# Fitting an antibody to a putative pterin-4-alpha-carbinolamine dehydratase

The binder covers a surface made of the target's N-terminal loop and several neighbouring helices, where nonpolar side chains lie among arginines and glutamates. The target is a putative pterin-4-alpha-carbinolamine dehydratase from Nitrososphaerota, and the binder is an antibody Fv.

Target sequence: MEGALTRRLKVEEAKRMVARIRPWRLAGRYIYRSVKTRDFAEALKLLNRIARVAEEANHHPDVELGYGYLRLRLTTHDAGGLTVRDFSLAERVERVISLWSRGLRGRRRV

Starting design: VH: EVKLVESGGGLVKPGGSLKLSCAASGFTYSFQLYSWVRQTADKRLEWVASIIPGERILYSGSVKGRFTISRDIARNILYLQMSSLRSEDTAMYYCARSDGDSFALAYWGQGTLVTVSA VL: DVVVTQTPLSLPVSLGDQASISCRSSQSLLDSRGEDDLEWYLQKPGQSPKLLIYKGSKRASGVPDRFSGSGSGTDFTLKISRVEAEDLGVYYCFQILHSPFTFGGGTKLEIK

Computed backbone of the complex, before any changes:
Amino acid sequence: MEGALTRRLKVEEAKRMVARIRPWRLAGRYIYRSVKTRDFAEALKLLNRIARVAEEANHHPDVELGYGYLRLRLTTHDAGGLTVRDFSLAERVERVISLWSRGLRGRRRV
Amino acid sequence: EVKLVESGGGLVKPGGSLKLSCAASGFTYSFQLYSWVRQTADKRLEWVASIIPGERILYSGSVKGRFTISRDIARNILYLQMSSLRSEDTAMYYCARSDGDSFALAYWGQGTLVTVSA
Amino acid sequence: DVVVTQTPLSLPVSLGDQASISCRSSQSLLDSRGEDDLEWYLQKPGQSPKLLIYKGSKRASGVPDRFSGSGSGTDFTLKISRVEAEDLGVYYCFQILHSPFTFGGGTKLEIK
Repeated sequence: MEGALTRRLKVEEAKRMVARIRPWRLAGRYIYRSVKTRDFAEALKLLNRIARVAEEANHHPDVELGYGYLRLRLTTHDAGGLTVRDFSLAERVERVISLWSRGLRGRRRV
Repeated sequence: EVKLVESGGGLVKPGGSLKLSCAASGFTYSFQLYSWVRQTADKRLEWVASIIPGERILYSGSVKGRFTISRDIARNILYLQMSSLRSEDTAMYYCARSDGDSFALAYWGQGTLVTVSA
Repeated sequence: DVVVTQTPLSLPVSLGDQASISCRSSQSLLDSRGEDDLEWYLQKPGQSPKLLIYKGSKRASGVPDRFSGSGSGTDFTLKISRVEAEDLGVYYCFQILHSPFTFGGGTKLEIK
């Protein structure tokens, strides 16, 4: 059953919302985020942090992981497109990425 | 550390108008549910209106056409413009907002009292 | 509109008792993802409502584990395993699947 808060977004709604999470990009029924990392181990550690927020939300990105990169895409499959859940999760994920990249990882970089 | 503070309540005659404000401070995610909920003297709670991400607006049937919910995004203020007020609109008005991924109302203000009386 | 009915309206208890509050919805609150869009709130005297449970059974941050939510679809229960003085007040269930969103009528938890 489709809830009042979880209906599929119209194209114009999705365009306005993706503009508020700038590293994420809109394409078709998905929003995307690519992250460059030092190596495979760093990409995996970042993915594990992201996985925790995805599990809490019970909403999960499609993930591509390789040496030096992590790519994420979000959609709501049972809605056939984007819903507010995709954007809410993306913002939480973006906070994780931002904190990780600013050196809150226990070693200080200026 | 999110703090919500309502203001603008008061005494008004039937048919009158009143504008409520809810100022927010502290860090919040951008994609939240923004709501007004009211409580009558008998302690019943009634959902009034919400803004959901994507700027979709929902109203309860009891206020639709009379109340307008809106936001000033830059100032982080939620508004409720009330018109054609009736005695049954007398209540404590709370603003509330979600904390992201569940849309459950995690943050509530202290409320502002609206009294509609001749 | 979805009607949400709470029972009992008043629940007198002694400190240390288990308390159980029922919430019944006129329509299923189970969404297409298999989650229940049902919440529980507590309003202590002189305070604003406070979120206890969301998605039928998940405790909000800072809520003690003596609070548990259970049930699915149309029938939901909030249990308090051992009532403490700080638990007294009015409990509300709230559905957010169907607009307009609706609260139950409240259950006052009070000392015998």

Binder residues are marked HC (heavy chain) or LC (light chain) and numbered sequentially along each chain, not by an antibody scheme. Each mutant is built on, and compared with, the best design so far, called the working design. Every structure here is modelled, and every binding outcome is a prediction from those models, not a measurement.

## The face around target V84 to R95

HC D101, in CDR-H3, touches target A57 and forms a salt bridge with R92, but lies near the acidic E56. Is binding preserved with D to N at HC position 101?

It is predicted to be preserved and improved, so this becomes the working design. HC N101 hydrogen-bonds to target R92, though LC D31 loses its salt bridge to target R85. The neutral amide probably helps by holding R92 without repelling E56.

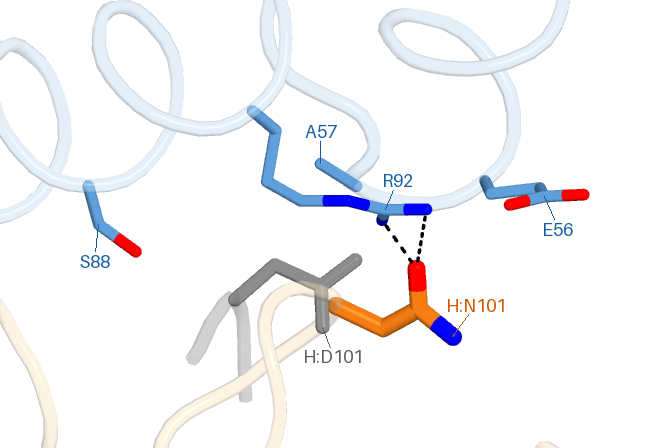
D to N at HC position 101, with the old side chain gray, the new one orange, and target E56, A57, S88 and R92 blue. Here and below, any dashes link polar atoms that lie close in one sampled model; the text goes by what most predictions agree on, which may be fewer bonds.

HC Y29, in CDR-H1, lies against target E91, R92 and R95. Does Y to E at HC position 29 lose or gain affinity?

It loses predicted affinity, and the tyrosine stays. The glutamate makes a salt bridge with target R95 but leaves R92 and brings negative charge close to E91. Lost packing and repulsion seem to outweigh the new ion pair.

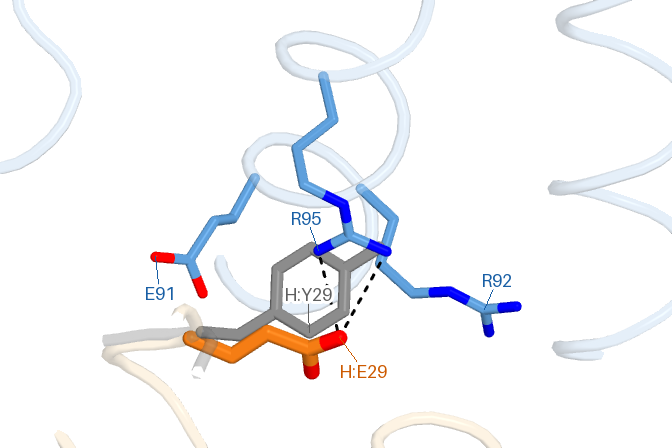
Y to E at HC position 29, beside target E91, R92 and R95.

HC F103, in CDR-H3, rests against target L5, V84 and S88. Does F to Q at HC position 103 cost us anything in binding?

Yes, modelled binding weakens, and the swap is dropped. Of those partners, the glutamine keeps only L5. A flexible polar side chain probably covers this largely nonpolar patch less well than a ring.

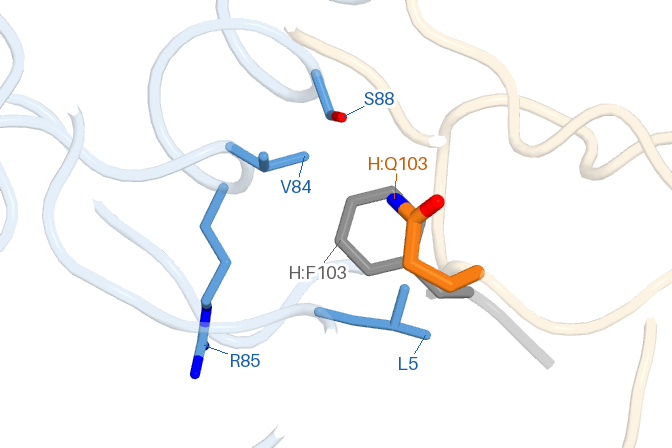
F to Q at HC position 103, with target L5, V84, R85 and S88.

## CDR-H2 and its surroundings

In CDR-H2, HC R56 presses against the like-charged target R7, and HC L58 grazes target A4. In CDR-H3, the HC G100 backbone hydrogen-bonds to target R92. Is binding preserved with R to L at HC position 56, L to W at 58 and G to P at 100?

Yes, and the prediction improves, so all three swaps carry forward. HC L56 meets target L9, E13 and M17, HC W58 covers target A4, and HC P100 leans on target R92. Charge relief and added nonpolar contact are plausible reasons, but no single swap can take the credit.

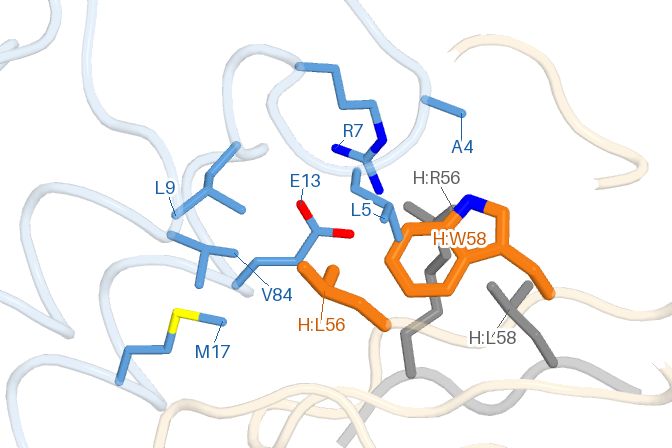
R to L at HC position 56 and L to W at 58, with target A4, R7, L9, E13 and M17.

HC L56 now touches target L9, E13 and M17, while LC L30, in CDR-L1, has no lasting target contact. Does a mutant with L to F at both HC position 56 and LC position 30 gain or lose affinity?

Computed affinity falls, and both leucines stay. HC F56 keeps those partners and adds target R7 and V84, while LC F30 remains unengaged. The contacts do not explain the loss, and either swap could be responsible.

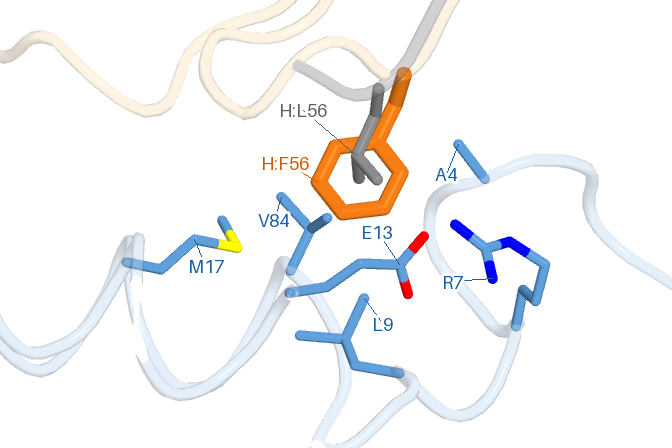
L to F at HC position 56, among target R7, L9, E13, M17 and V84.

HC Y29 spans target E91, R92 and R95, and the backbone of HC G54, in CDR-H2, hydrogen-bonds to target R16. Is there a cost to Y to D at HC position 29 together with G to E at 54?

Yes, predicted binding drops, and neither swap is kept. HC D29 pairs with target R95 but sits near the like-charged E91. HC E54 only brushes target R20, and HC F31 loses its backbone bond to target E91. The aspartate may repeat the earlier glutamate's problem, though its effect is not isolated.

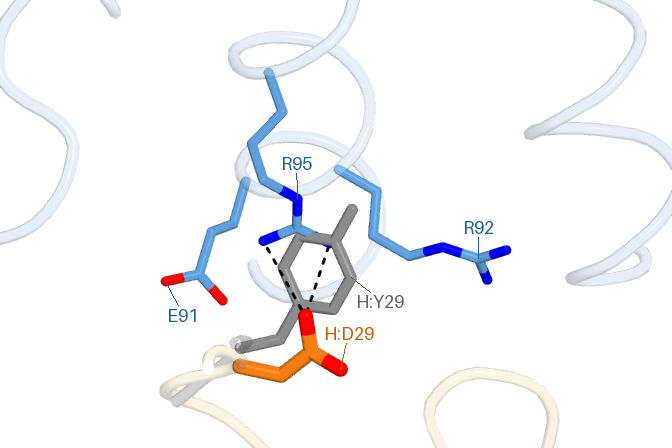
Y to D at HC position 29, with target E91, R92 and R95.

HC E55, in CDR-H2, makes only glancing contact with target R16. Is binding preserved with E to V at HC position 55?

No, it is reduced in the model, so the glutamate stays. The valine reaches target M17, but HC L56 loses target L9 and E13, and HC Q32 loses its hydrogen bond to target S88. The new contact may come at the expense of existing ones.

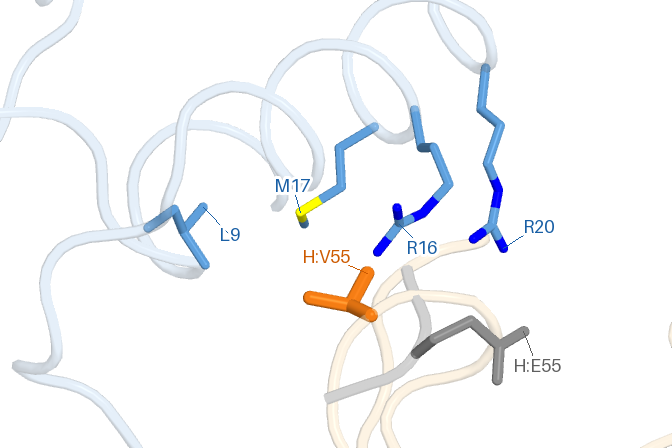
E to V at HC position 55, near target L9, R16, M17 and R20.

## The target's N terminus and the surface under CDR-H1

HC S30 hydrogen-bonds to target E91 through both backbone and side chain, and LC H98, in CDR-L3, just reaches target M1. With S to N at HC position 30 and H to Y at LC position 98, is affinity lost or gained?

The mutant gains predicted affinity and becomes the working design. HC N30 keeps only the backbone bond, while LC Y98 lies along target M1, E2 and G3. Broader coverage of the N terminus is a plausible contribution, but the swaps are not tested separately.

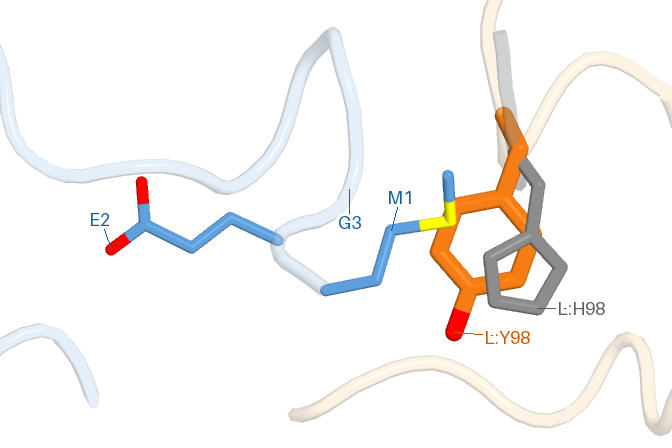
H to Y at LC position 98, beside target M1, E2 and G3.

HC Y29 still rests on target E91, R92 and R95. Does Y to F at HC position 29, which removes the hydroxyl, cost us anything?

No, predicted binding holds about level, and the working design is unchanged. Phenylalanine touches the same residues, suggesting that the ring matters more than its hydroxyl. A flat ring can lie along the carbon stretches of these charged side chains.

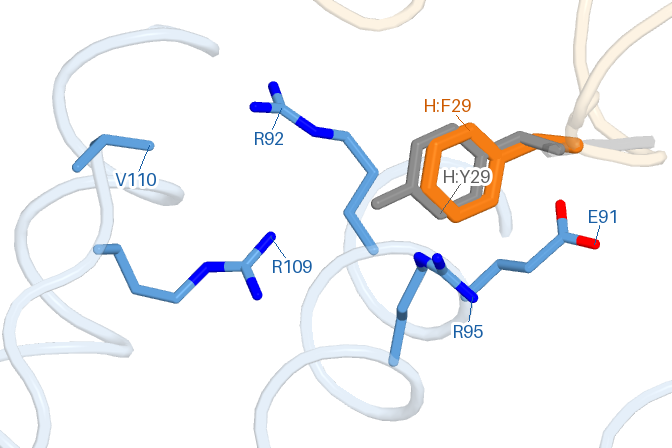
Y to F at HC position 29, with target E91, R92 and R95.

HC F31 nestles among target M17, R20, I21, F87, S88 and E91, its backbone hydrogen-bonding to the last two. Is binding preserved with F to W at HC position 31?

No, it is predicted to weaken, and phenylalanine stays. Tryptophan keeps the same partners and backbone bonds, although HC E55 loses touch with target R16. The contacts give no clear explanation, but the larger ring may fit less comfortably.

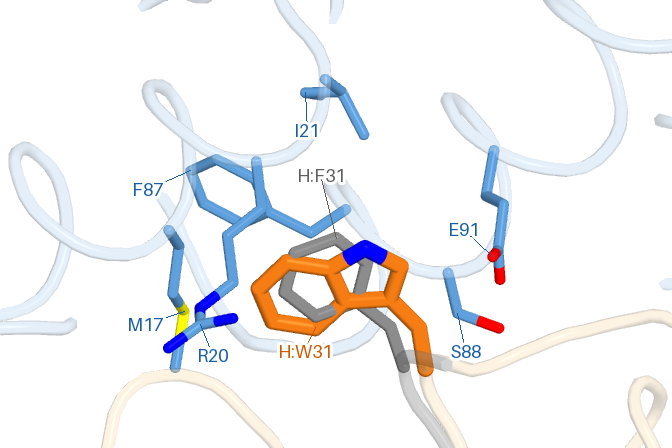
F to W at HC position 31, among target M17, R20, I21, F87, S88 and E91.

HC F31 occupies that same pocket, HC F27 has no consistent target partner, and HC W58 covers target A4 and L5. Does combining F to I at HC position 27, F to N at 31 and W to I at 58 lose or gain affinity?

It loses a great deal of predicted affinity and is set aside. HC N31 hydrogen-bonds to target E91 but gives up the pocket's nonpolar contacts, and HC I58 scarcely reaches target A4 and L5. Lost aromatic packing is the likely cause, though each swap's share is unknown.

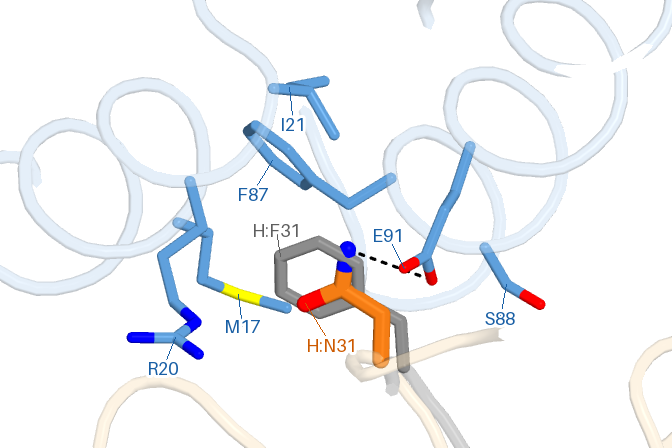
F to N at HC position 31, with target M17, R20, I21, F87, S88 and E91.

## Around target R20, A4 and E91

HC P53, in CDR-H2, lightly touches target M17. Does P to V at HC position 53 cost any binding?

There is essentially no computed cost, but no gain either, so proline stays. The valine contacts target R20, while HC F31 loses that contact and its backbone bond to target S88. The gains and losses may cancel.

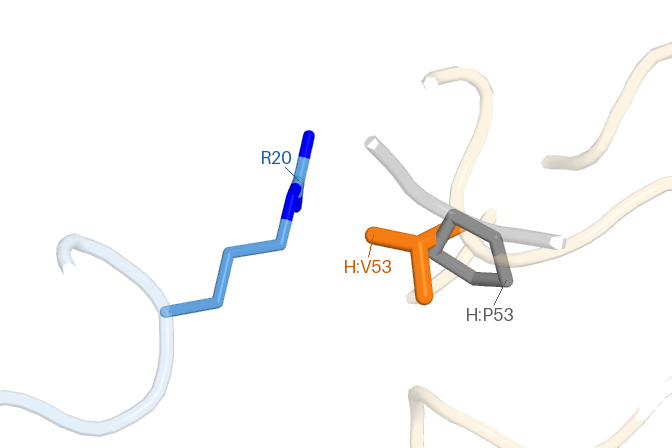
P to V at HC position 53, beside target R20.

In CDR-L3, LC Y98 covers target M1, E2 and G3, and LC F101 touches target A4. Is binding preserved with Y to W at LC position 98 and F to A at 101?

No, predicted binding is greatly reduced, and both swaps are dropped. LC W98 keeps only target M1, and LC A101 makes no stable contact. HC L33 and HC W58 also lose target L5. Together, the swaps appear to loosen both chains' hold on the N-terminal loop.

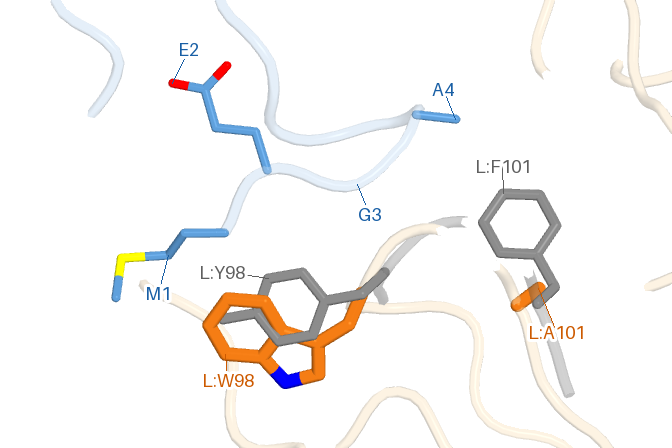
Y to W at LC position 98 and F to A at 101, with target M1, E2, G3 and A4.

HC G54 still bonds to target R16 through its backbone. Does G to N at HC position 54 lose or gain affinity?

It gains affinity in the model and is carried forward. The asparagine itself only skims target R20, but HC P53 and HC E55 now settle against target M17, and HC E55 forms a salt bridge with target R20. The benefit probably comes from how the loop sits. Glutamate here accompanied a loss earlier, but it carried a charge and came with another swap.

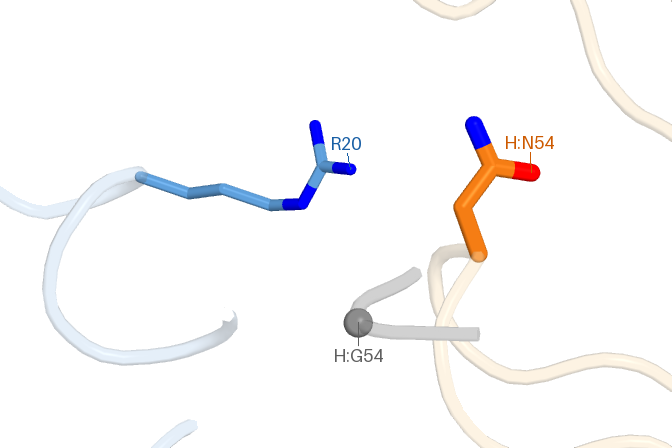
G to N at HC position 54 near target R20, with the old binder laid onto the new pose.

HC Y29 remains against target E91, R92 and R95. Does Y to R at HC position 29 cost us anything?

Yes, binding is expected to weaken, so tyrosine stays. The arginine touches target E91 and R92 but loses R95. Since neither charge improves on tyrosine, while phenylalanine matches it, this spot seems to prefer an aromatic ring.

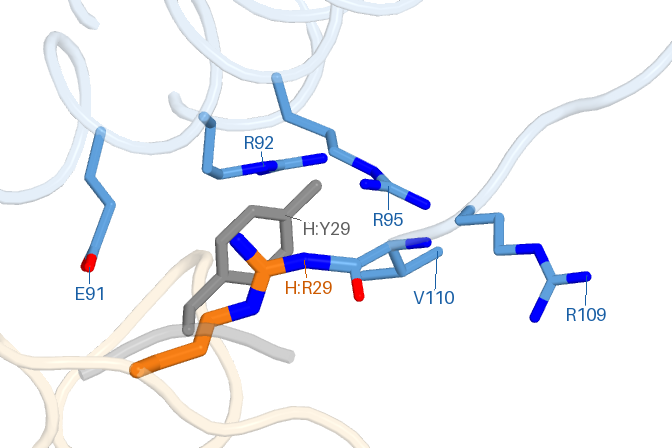
Y to R at HC position 29, with target E91, R92 and R95.

## The whole interface

The best design overall is predicted to bind far better than the start. In HC it carries S to N at position 30, G to N at 54, R to L at 56, L to W at 58, G to P at 100 and D to N at 101. In LC it carries H to Y at position 98.

Final design: VH: EVKLVESGGGLVKPGGSLKLSCAASGFTYNFQLYSWVRQTADKRLEWVASIIPNELIWYSGSVKGRFTISRDIARNILYLQMSSLRSEDTAMYYCARSDPNSFALAYWGQGTLVTVSA VL: DVVVTQTPLSLPVSLGDQASISCRSSQSLLDSRGEDDLEWYLQKPGQSPKLLIYKGSKRASGVPDRFSGSGSGTDFTLKISRVEAEDLGVYYCFQILYSPFTFGGGTKLEIK

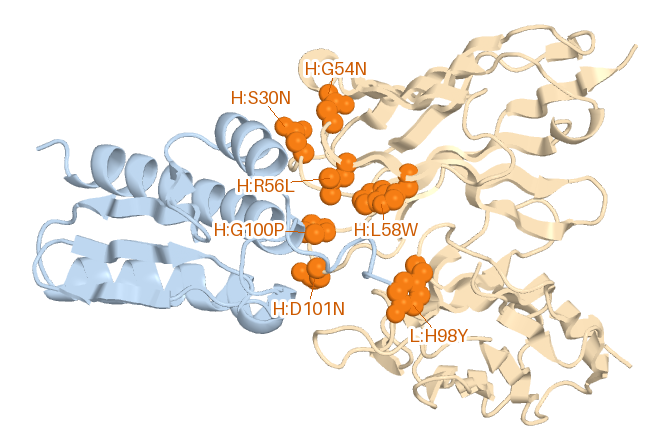
The final complex, with the target pale blue, the binder pale orange, and side chains that differ from the start as orange spheres.

The predictions favor an interface carried by aromatic rings: phenylalanine at HC 31 among target M17, I21 and F87, phenylalanine at HC 103 over target L5 and V84, and tyrosine or phenylalanine at HC 29 across target E91, R92 and R95. At the target's N terminus they favor HC W58, LC Y98 and LC F101, although that evidence, like that for HC N30, HC L56 and HC P100, comes from combined swaps.

Among polar residues, they favor a neutral amide at HC 101 between target E56 and R92, and asparagine at HC 54 beside an HC E55 that can pair with target R20. They disfavor charge at HC 29, tryptophan at HC 31, valine at HC 55, and trading the contacting rings for small or polar side chains.